Fitting an antibody to the helices of ribosomal protein bS16

How do you grip a surface that is both greasy and charged? The helices at this site mix leucines and tyrosines with lysines and a glutamate, so a binder has to cover nonpolar side chains while accommodating the charges between them. The target is small ribosomal subunit protein bS16 from Blochmanniella pennsylvanica, and the binder is an antibody Fv. Nobody has measured binding here: all structures and outcomes come from a model's predictions.

Target sequence: MVRIRLARGGHKKTPFYHIVITDSRSARDGRFIERVGFFSPIKFSNRTGLGLRVNLERVKYWLYKGASPSDRVLKLIKNL

Starting antibody: VH: QVQLQQSGPELVKPGASVKISCKASGYTFTKYTMSWVKQRPGEGPEWIGRIMPKDGDTSSTGKFKDKATLTADKSSNTAYIHLSSLTSEDSAVYFCARDDFLGFIEYWGQGTTLTVSS VL: DIQMTQSPASLSASVGEAVTITCRLSENAKFLLAWYQQKQGKSPQLLVYREDILKEGVPSRFSGSGSGTQFSLKINSLQPEDFGTYYCQHRYGTLTTFGGGTKLEIK

This is the structural model for those sequences.
């Protein structure tokens, strides 16, 4: 099953997430099919407009192909 | 502005085939998938499948895999459903419907009544 | 394969009453649930999407609620134009599924 989820990146002290497309069988290996954006919780909470980037065209493509977004991803894109 | 205009009613004999069209206007045809939905009298809607006009890729339920073929013509902004080997069970109203990216449907065609009668 | 059970199948109510229609799924909806109204002879009309968001122009007497596997559409203070059939809809993978419907009739 293809999924859309957050993958932890960045430094331990400054959490940063890639928004990635993964195959469920390879999710444990940290491999992903495509990176479609990023999410910085700190920058997002500061309302700077810099904490979230989503390549909406690629996310829409994968959703049309039946990718399953995680609850966290859905919260980020719910009102797009 | 967004409009989905379907072809008119069809009366056909068992064993025949039919092609129903859905002409889209008011939006970029290749940016949204198009679903097709069957509804028999007194029954709820039954999703047949969807097509991605940008690349022609389709998804459908197993029930309709050998019954319905979905195509799209990007040059005319028209989606088609081809129904083969018609029986009385295929008599229904058929809707085209534009999916949003999460699969919700705000825009529906007016429906096309198919009657399969000997 | 997600099984959807919509209840009740039919419901009679008077103008001014409140009603609740439910949709139960075999798996978590993950915000991919919607509600539709269909009048006889017409195509379905979207009322609620992403579980609880009213489509623009839908009266505030409609509300969606629920989480996980159980969802409800509530209609407060029924109006004459609210009678018809209501469907839930869910997407799972590449597949879309509609509930069996609830016919809402005037009492």
């Amino acid at each position: 099953m293809v999924r859309i989820r957050l993958a932890r990146g960045g430094h331990k002290k400054t959490p940063f997430y890639h928004i990635v497309i993964t195959d469920s069988r390879s999710a444990r290996d940290g491999r992903f099919i495509e990176r479609v954006g990023f999410f910085s919780p700190i920058k997002f909470s500061n309302r700077t407009g810099l904490g979230l980037r989503v390549n909406l065209e690629r996310v829409k493509y994968w959703l049309y192909k039946g990718a399953s977004p995680s609850d966290r991803v859905l919260k980020l894109i719910k009102n797009l | 502005q967004v409009q989905l205009q379907q072809s008119g009613p069809e009366l056909v004999k068992p064993g025949a085939s039919v092609k129903i069209s859905c002409k889209a206007s008011g939006y970029t045809f290749t940016k949204y998938t198009m679903s097709w939905v069957k509804q028999r009298p007194g029954e709820g809607p039954e999703w047949i499948g969807r097509i991605m006009p940008k690349d022609g890729d389709t998804s459908s339920t197993g029930k309709f895999k050998d019954k319905a073929t979905l195509t799209a013509d990007k040059s005319s902004n028209t989606a088609y459903i081809h129904l083969s080997s018609l029986t009385s069970e295929d008599s229904a109203v058929y809707f085209c419907a534009r999916d949003d990216f999460l699969g919700f449907i705000e825009y529906w065609g007016q429906g096309t009544t198919l009657t399969v009668s000997s | 394969d997600i099984q959807m059970t919509q209840s009740p199948a039919s419901l009679s109510a008077s103008v001014g009453e409140a009603v609740t229609i439910t949709c139960r799924l075999s798996e978590n909806a993950k915000f991919l649930l919607a509600w539709y109204q269909q009048k006889q002879g017409k195509s379905p009309q979207l009322l609620v999407y992403r579980e609880d968001i009213l489509k623009e122009g839908v009266p505030s007497r409609f509300s969606g609620s629920g989480s996980g596997t159980q969802f409800s559409l509530k209609i407060n203070s029924l109006q004459p134009e609210d009678f018809g059939t209501y469907y839930c809809q869910h997407r799972y993978g590449t597949l879309t599924t509609f509930g069996g419907g609830t016919k809402l009739e005037i009492k």

HC and LC mark the antibody's heavy and light chains, each numbered sequentially rather than by an antibody scheme. Residues without either label belong to the target.

At the start, HC T33, HC M52 and HC F101 gather around the target's Y64, while HC D55 and HC D57 form salt bridges with K65. LC F31 rests on L74, and LC R50 and LC R91 hydrogen-bond to the backbone of K78 and L63, respectively. Each mutant is compared with the parent, meaning the best design so far.

Q: Suppose someone swaps in LC L32F. Would that be an upgrade for binding?

A: Yes, a predicted upgrade. This CDR-L1 leucine has no steady contact with the target, whereas phenylalanine lies against L74 and K78. The larger ring probably bridges a gap to the leucine and the lysine's hydrocarbon stem. This mutant becomes the parent.

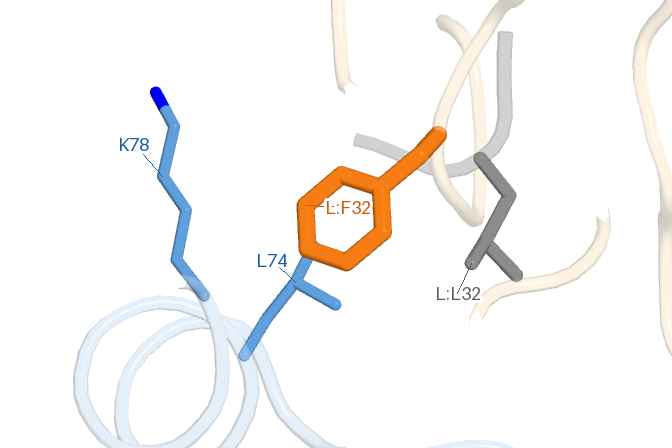
LC L32F beside target L74 and K78, with the old side chain gray, the new one orange and target residues blue. Each close-up shows one of several predicted models, with close polar atoms joined by dashes; the text counts only contacts that most of the models share.

Q: HC M52I/HC F101Y/LC K30H: keep or toss, binding-wise?

A: Keep; predicted binding improves. In CDR-H2, HC I52 touches K65 as well as Y64. In CDR-H3, HC Y101 retains the phenylalanine's contacts with L56, K60, L63 and Y64. LC H30 hydrogen-bonds to D71, where lysine only grazed L74. Nearby, HC R50 gains a hydrogen bond to the Y64 backbone and HC L102 meets I77. This mutant alone cannot apportion the credit, and all three changes carry forward.

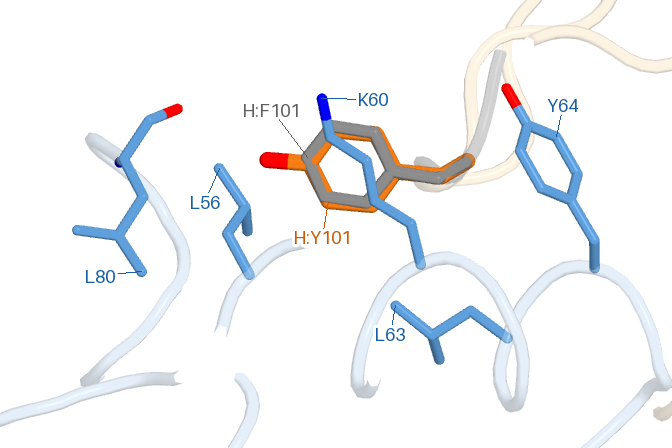
HC F101Y with target L56, K60, L63, Y64 and L80.

Q: Would LC T96S be a gain or a loss for binding to the target?

A: Neither, by prediction. Threonine and serine both lack steady target contact at this CDR-L3 position, so the missing methyl group seems to matter little. The parent stays.

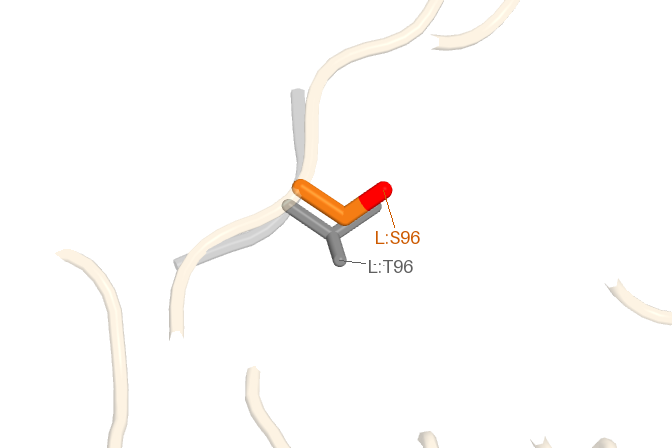
LC T96S, with no target residue near enough to draw.

Q: Suppose we try LC H30F. Is that an upgrade?

A: No, a predicted downgrade. Histidine hydrogen-bonds to the target's D71, while phenylalanine only brushes P69 and L74. A nonpolar ring is probably a poor neighbor for the carboxylate and finds little packing in return. The change is dropped.

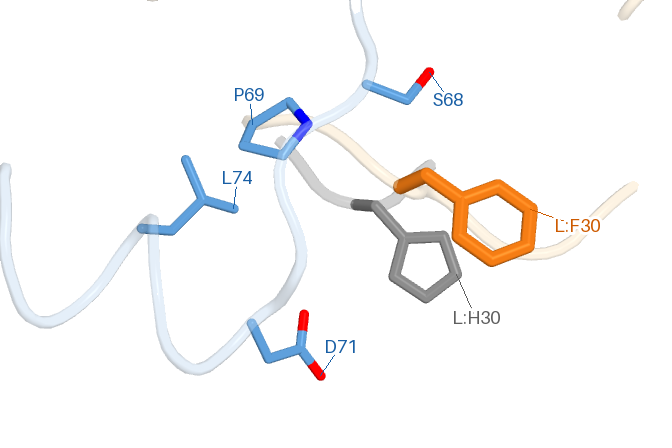
LC H30F among target S68, P69, D71 and L74.

Q: LC H30K: keep or toss?

A: Either; predicted binding is about the same, so the parent keeps histidine. The restored lysine gives up the D71 hydrogen bond and merely skims L74, while LC E51 picks up a salt bridge with K78. That hydrogen bond thus looks dispensable, with either polar residue preferred to phenylalanine. It also suggests that the heavy chain supplied most of the earlier triple mutant's gain.

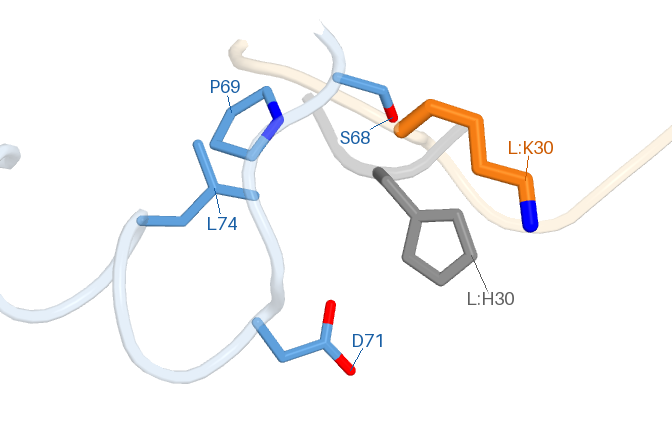
LC H30K with target S68, P69, D71 and L74.

Q: Would HC R50Y/HC L102W/LC R91K be a gain or a loss?

A: A large predicted loss, and it is discarded. In the parent, HC R50 hydrogen-bonds to the backbone of Y64, LC R91 does so with L63 and A67, and HC L102 touches I77. The mutant has no reliable placement on the target, so its contacts cannot be read. Losing both arginines' branched hydrogen-bond donors may be the trouble, but no change is isolated.

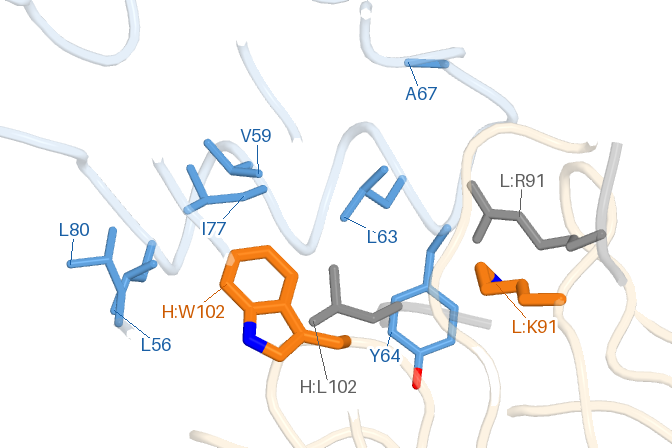
HC L102W and LC R91K with target L56, V59, L63, Y64, A67, I77 and L80.

Q: Say we introduce HC L102W/LC R50F/LC T94K. Would binding get an upgrade?

A: No, the model predicts a downgrade. HC W102 spreads beyond I77 to L63, L74 and K78, and LC K94 settles against K65, which threonine only grazed. In CDR-L2, LC F50 lies on L74 and K78 but lacks arginine's hydrogen bonds to the K78 and L80 backbone. HC D99 also loses its backbone hydrogen bond with Y64. Added packing may not repay lost polar contacts, though the blame cannot be divided. None of these changes is kept.

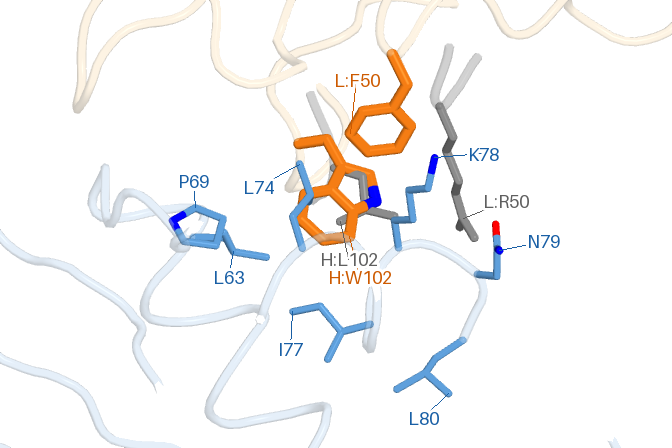
HC L102W and LC R50F with target L63, P69, L74, I77, K78, N79 and L80.

Q: HC D99H: keep or toss, as far as binding goes?

A: Either; predicted binding hardly moves, and the parent stays. The CDR-H3 aspartate has a backbone hydrogen bond with the target's Y64, which histidine scarcely reaches. HC L102 leaves I77, but HC K31 gains a backbone hydrogen bond with Y64, perhaps compensating.

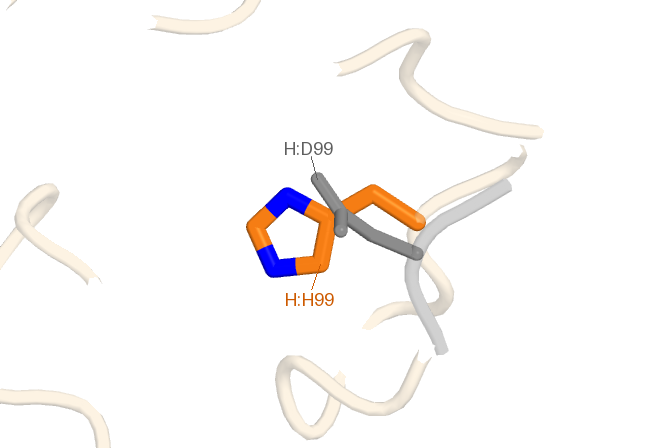
HC D99H, with no target residue in drawing range.

Q: Is LC E51A a gain or a loss for binding?

A: A predicted gain, giving a new parent. Neither side chain at this CDR-L2 position touches the target steadily, so the effect seems indirect. HC I52 now reaches Y61, and HC D99 packs against Y64 with an added hydrogen bond. Meanwhile HC Y101 leaves L56, HC L102 leaves I77, and LC H30 releases D71. The interface shifts, but the contacts do not explain why alanine helps.

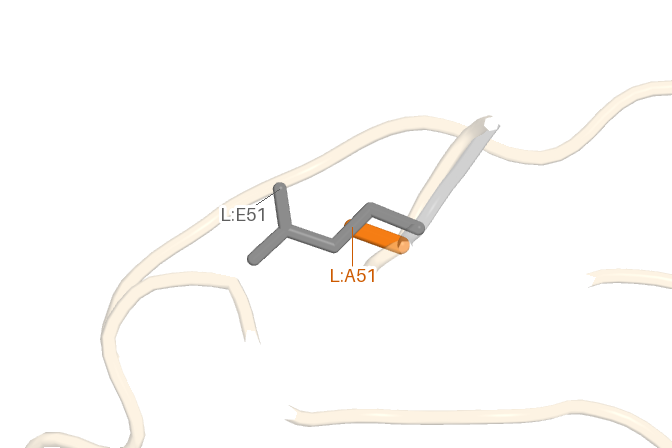
LC E51A, with the old binder laid onto the new pose and no target residue close enough to draw.

Q: Suppose HC K54Y goes in. Would that be an upgrade?

A: No, a steep predicted downgrade, so lysine stays. This CDR-H2 lysine only skims the target's E57, and tyrosine makes no steady contact. So faint a touch hardly explains the drop, although opposite charges can attract without packing closely.

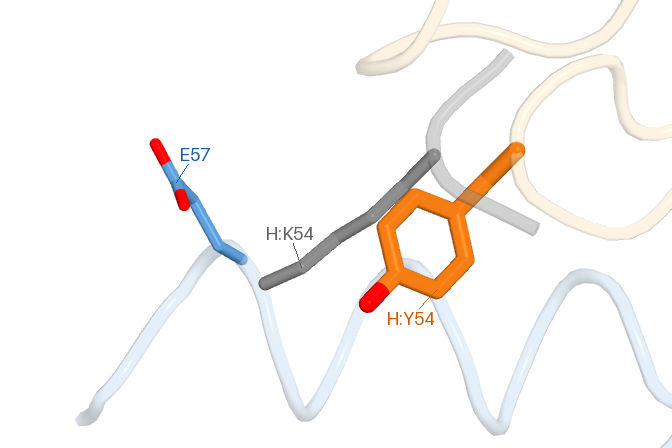
HC K54Y near target E57.

Q: HC K31S: keep or toss?

A: Toss; predicted binding worsens sharply. The CDR-H1 lysine lies against the target's E57, whereas serine just brushes Y64. HC I52 loses Y61, and HC D99 loses packing and a hydrogen bond with Y64. A long, positive side chain beside E57 may hold this edge of the interface in place.

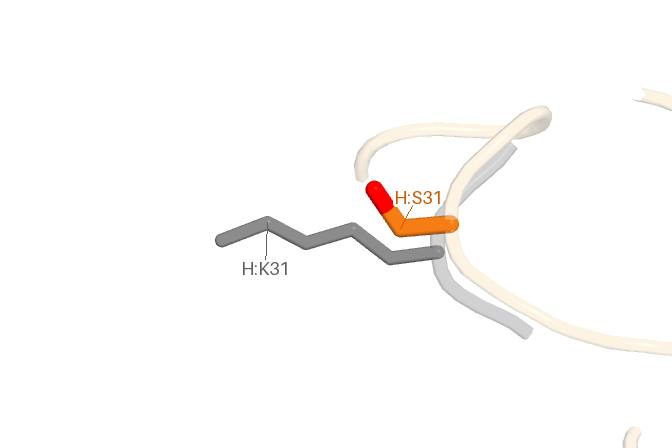
HC K31S, with the old binder placed on the new pose and no target residue near enough to show.

Q: Would HC T33A/K54Y/I105L be a gain or a loss?

A: A large predicted loss, so the parent stands. HC A33 still sits on Y64 and adds a backbone hydrogen bond, HC Y54 gives up the light touch on E57, and HC 105 has no steady contact either way. HC R50 and HC D99 lose hydrogen bonds with Y64. Since HC K54Y is very costly alone, it is the leading suspect.

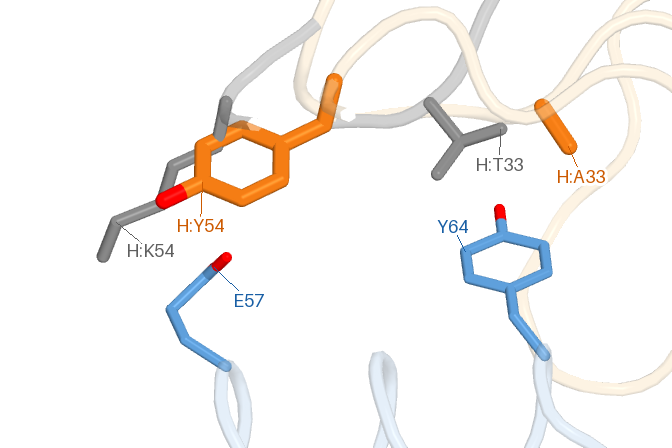
HC T33A and HC K54Y with target E57 and Y64.

Q: What if someone swaps in LC R50E? Is that an upgrade?

A: No, a severe predicted downgrade, and arginine stays. It packs against the target's K78 and hydrogen-bonds to the backbone of I77, K78 and L80, at the end of a helix. With glutamate, the model cannot place the antibody convincingly. Helix ends like this expose carbonyl oxygens, which probably welcome a positive donor and repel a carboxylate.

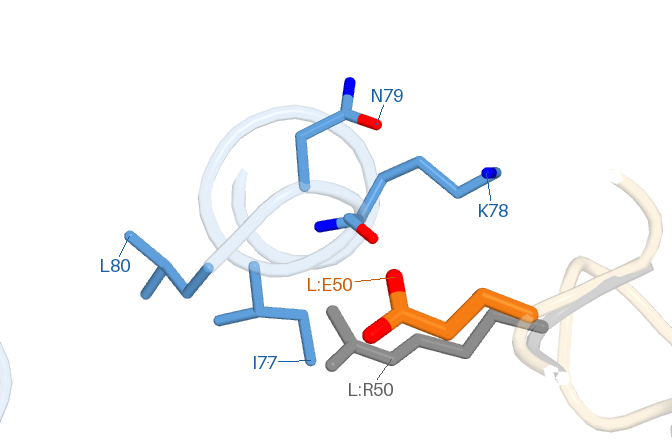
LC R50E, laid onto the parent's pose, with target I77, K78, N79 and L80.

Q: HC T33A by itself: keep or toss?

A: Either; predicted binding is essentially unchanged, and threonine remains. Both residues at this CDR-H1 position rest on the target's Y64, so a methyl group appears sufficient. This adds to the case against HC K54Y in the triple mutant.

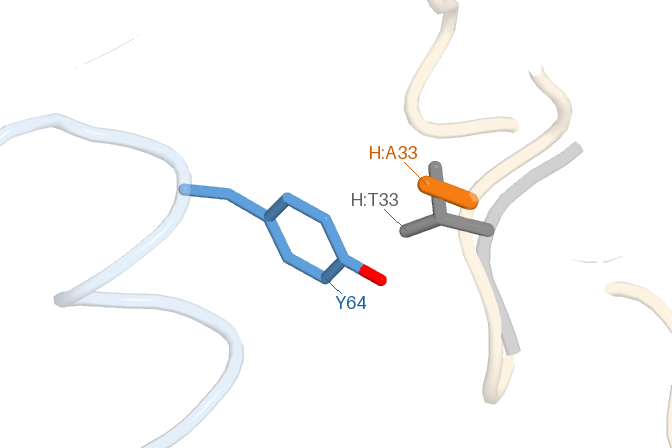
HC T33A against target Y64.

Q: Would HC D57W be a gain or a loss for binding?

A: Neither is predicted, so the parent stays. The CDR-H2 aspartate forms a salt bridge with the target's K65, while tryptophan lies across Y64 and K65. HC R50, HC I52 and HC D99 give up some contact with Y64 or Y61. The broad ring may roughly offset these losses and the missing charge pair.

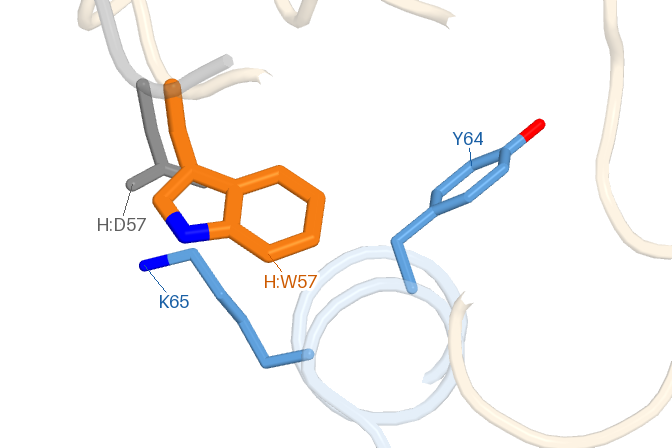
HC D57W with target Y64 and K65.

Q: Suppose we make HC Y101F. Would that upgrade binding?

A: No, it is a large predicted downgrade, and tyrosine stays. Tyrosine lies against K60, L63 and Y64, with a backbone hydrogen bond to Y64. Phenylalanine touches only V59, while HC D100 and HC L102 lose K60 and LC F31 loses I77. The hydroxyl may help orient the ring, though no specific partner for it appears. Phenylalanine reached these same residues in earlier designs, so the effect likely depends on its surroundings.

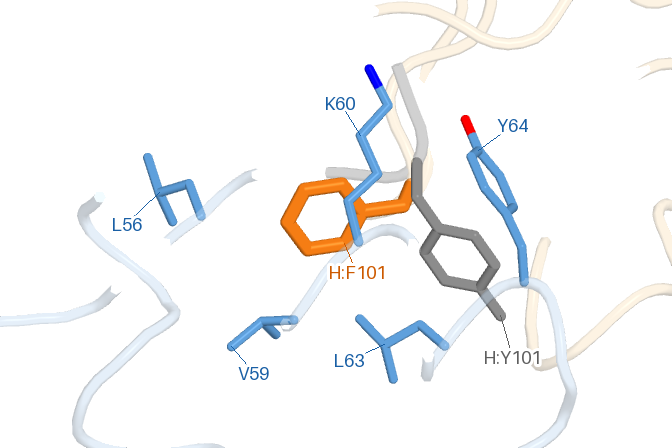
HC Y101F with target L56, V59, K60, L63 and Y64.

Q: HC K31M: keep or toss, binding-wise?

A: Toss; predicted binding falls steeply. Methionine abandons lysine's contact with the target's E57 and only grazes Y64. As with serine, HC I52 loses Y61 and HC D99 loosens from Y64. Methionine is nearly as long as lysine, so charge is probably what both replacements lack.

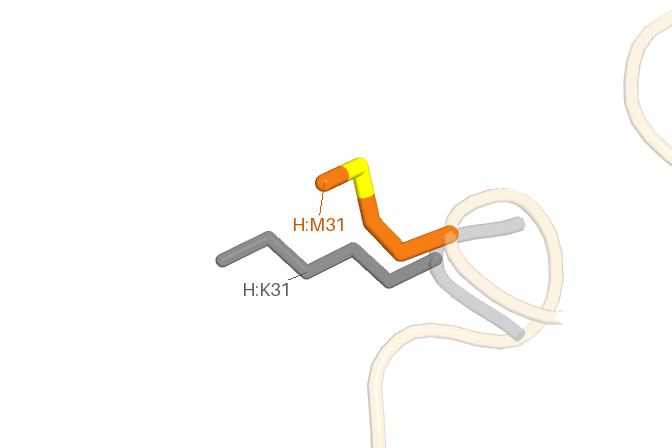
HC K31M, with the old binder superposed on the new pose and no target residue close enough to draw.

The best design overall carries HC M52I/F101Y and LC K30H/L32F/E51A. Its predicted binding is far better than the starting antibody's, and its interface is modelled with confidence.

Final antibody: VH: QVQLQQSGPELVKPGASVKISCKASGYTFTKYTMSWVKQRPGEGPEWIGRIIPKDGDTSSTGKFKDKATLTADKSSNTAYIHLSSLTSEDSAVYFCARDDYLGFIEYWGQGTTLTVSS VL: DIQMTQSPASLSASVGEAVTITCRLSENAHFFLAWYQQKQGKSPQLLVYRADILKEGVPSRFSGSGSGTQFSLKINSLQPEDFGTYYCQHRYGTLTTFGGGTKLEIK

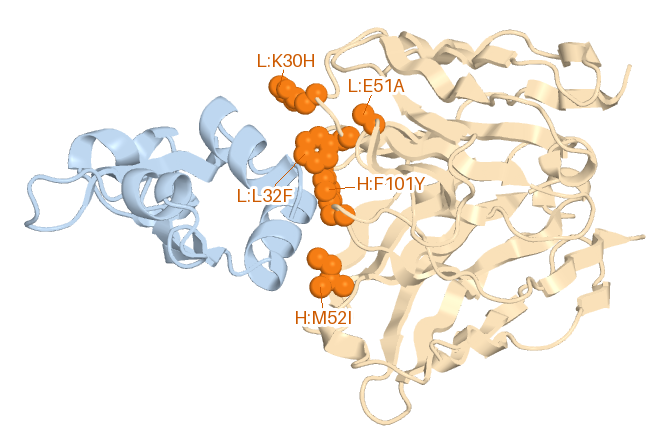
The whole final complex, with the target pale blue, the binder pale orange and side chains that differ from the start as orange spheres.

What does this target want? The predictions favor tyrosine at HC 101 against K60, L63 and Y64, with HC T33, HC R50, HC I52 and HC D99 completing the surround of Y64. They favor aromatic rings at LC 31 and LC 32 over L74, arginine at LC 50 for the backbone of I77, K78 and L80, and lysines at HC 31 and HC 54 toward E57. Away from direct contact, they prefer alanine to glutamate at LC 51.

HC D100, HC D57 and LC D52 pair with the target's K60, K65 and K78, respectively, although HC 57 also accepts tryptophan. HC 33, HC 99 and LC 96 show some tolerance too. The predictions argue against neutralizing the lysines near E57, putting an acid at LC 50, placing phenylalanine at LC 30 or removing the hydroxyl from HC Y101.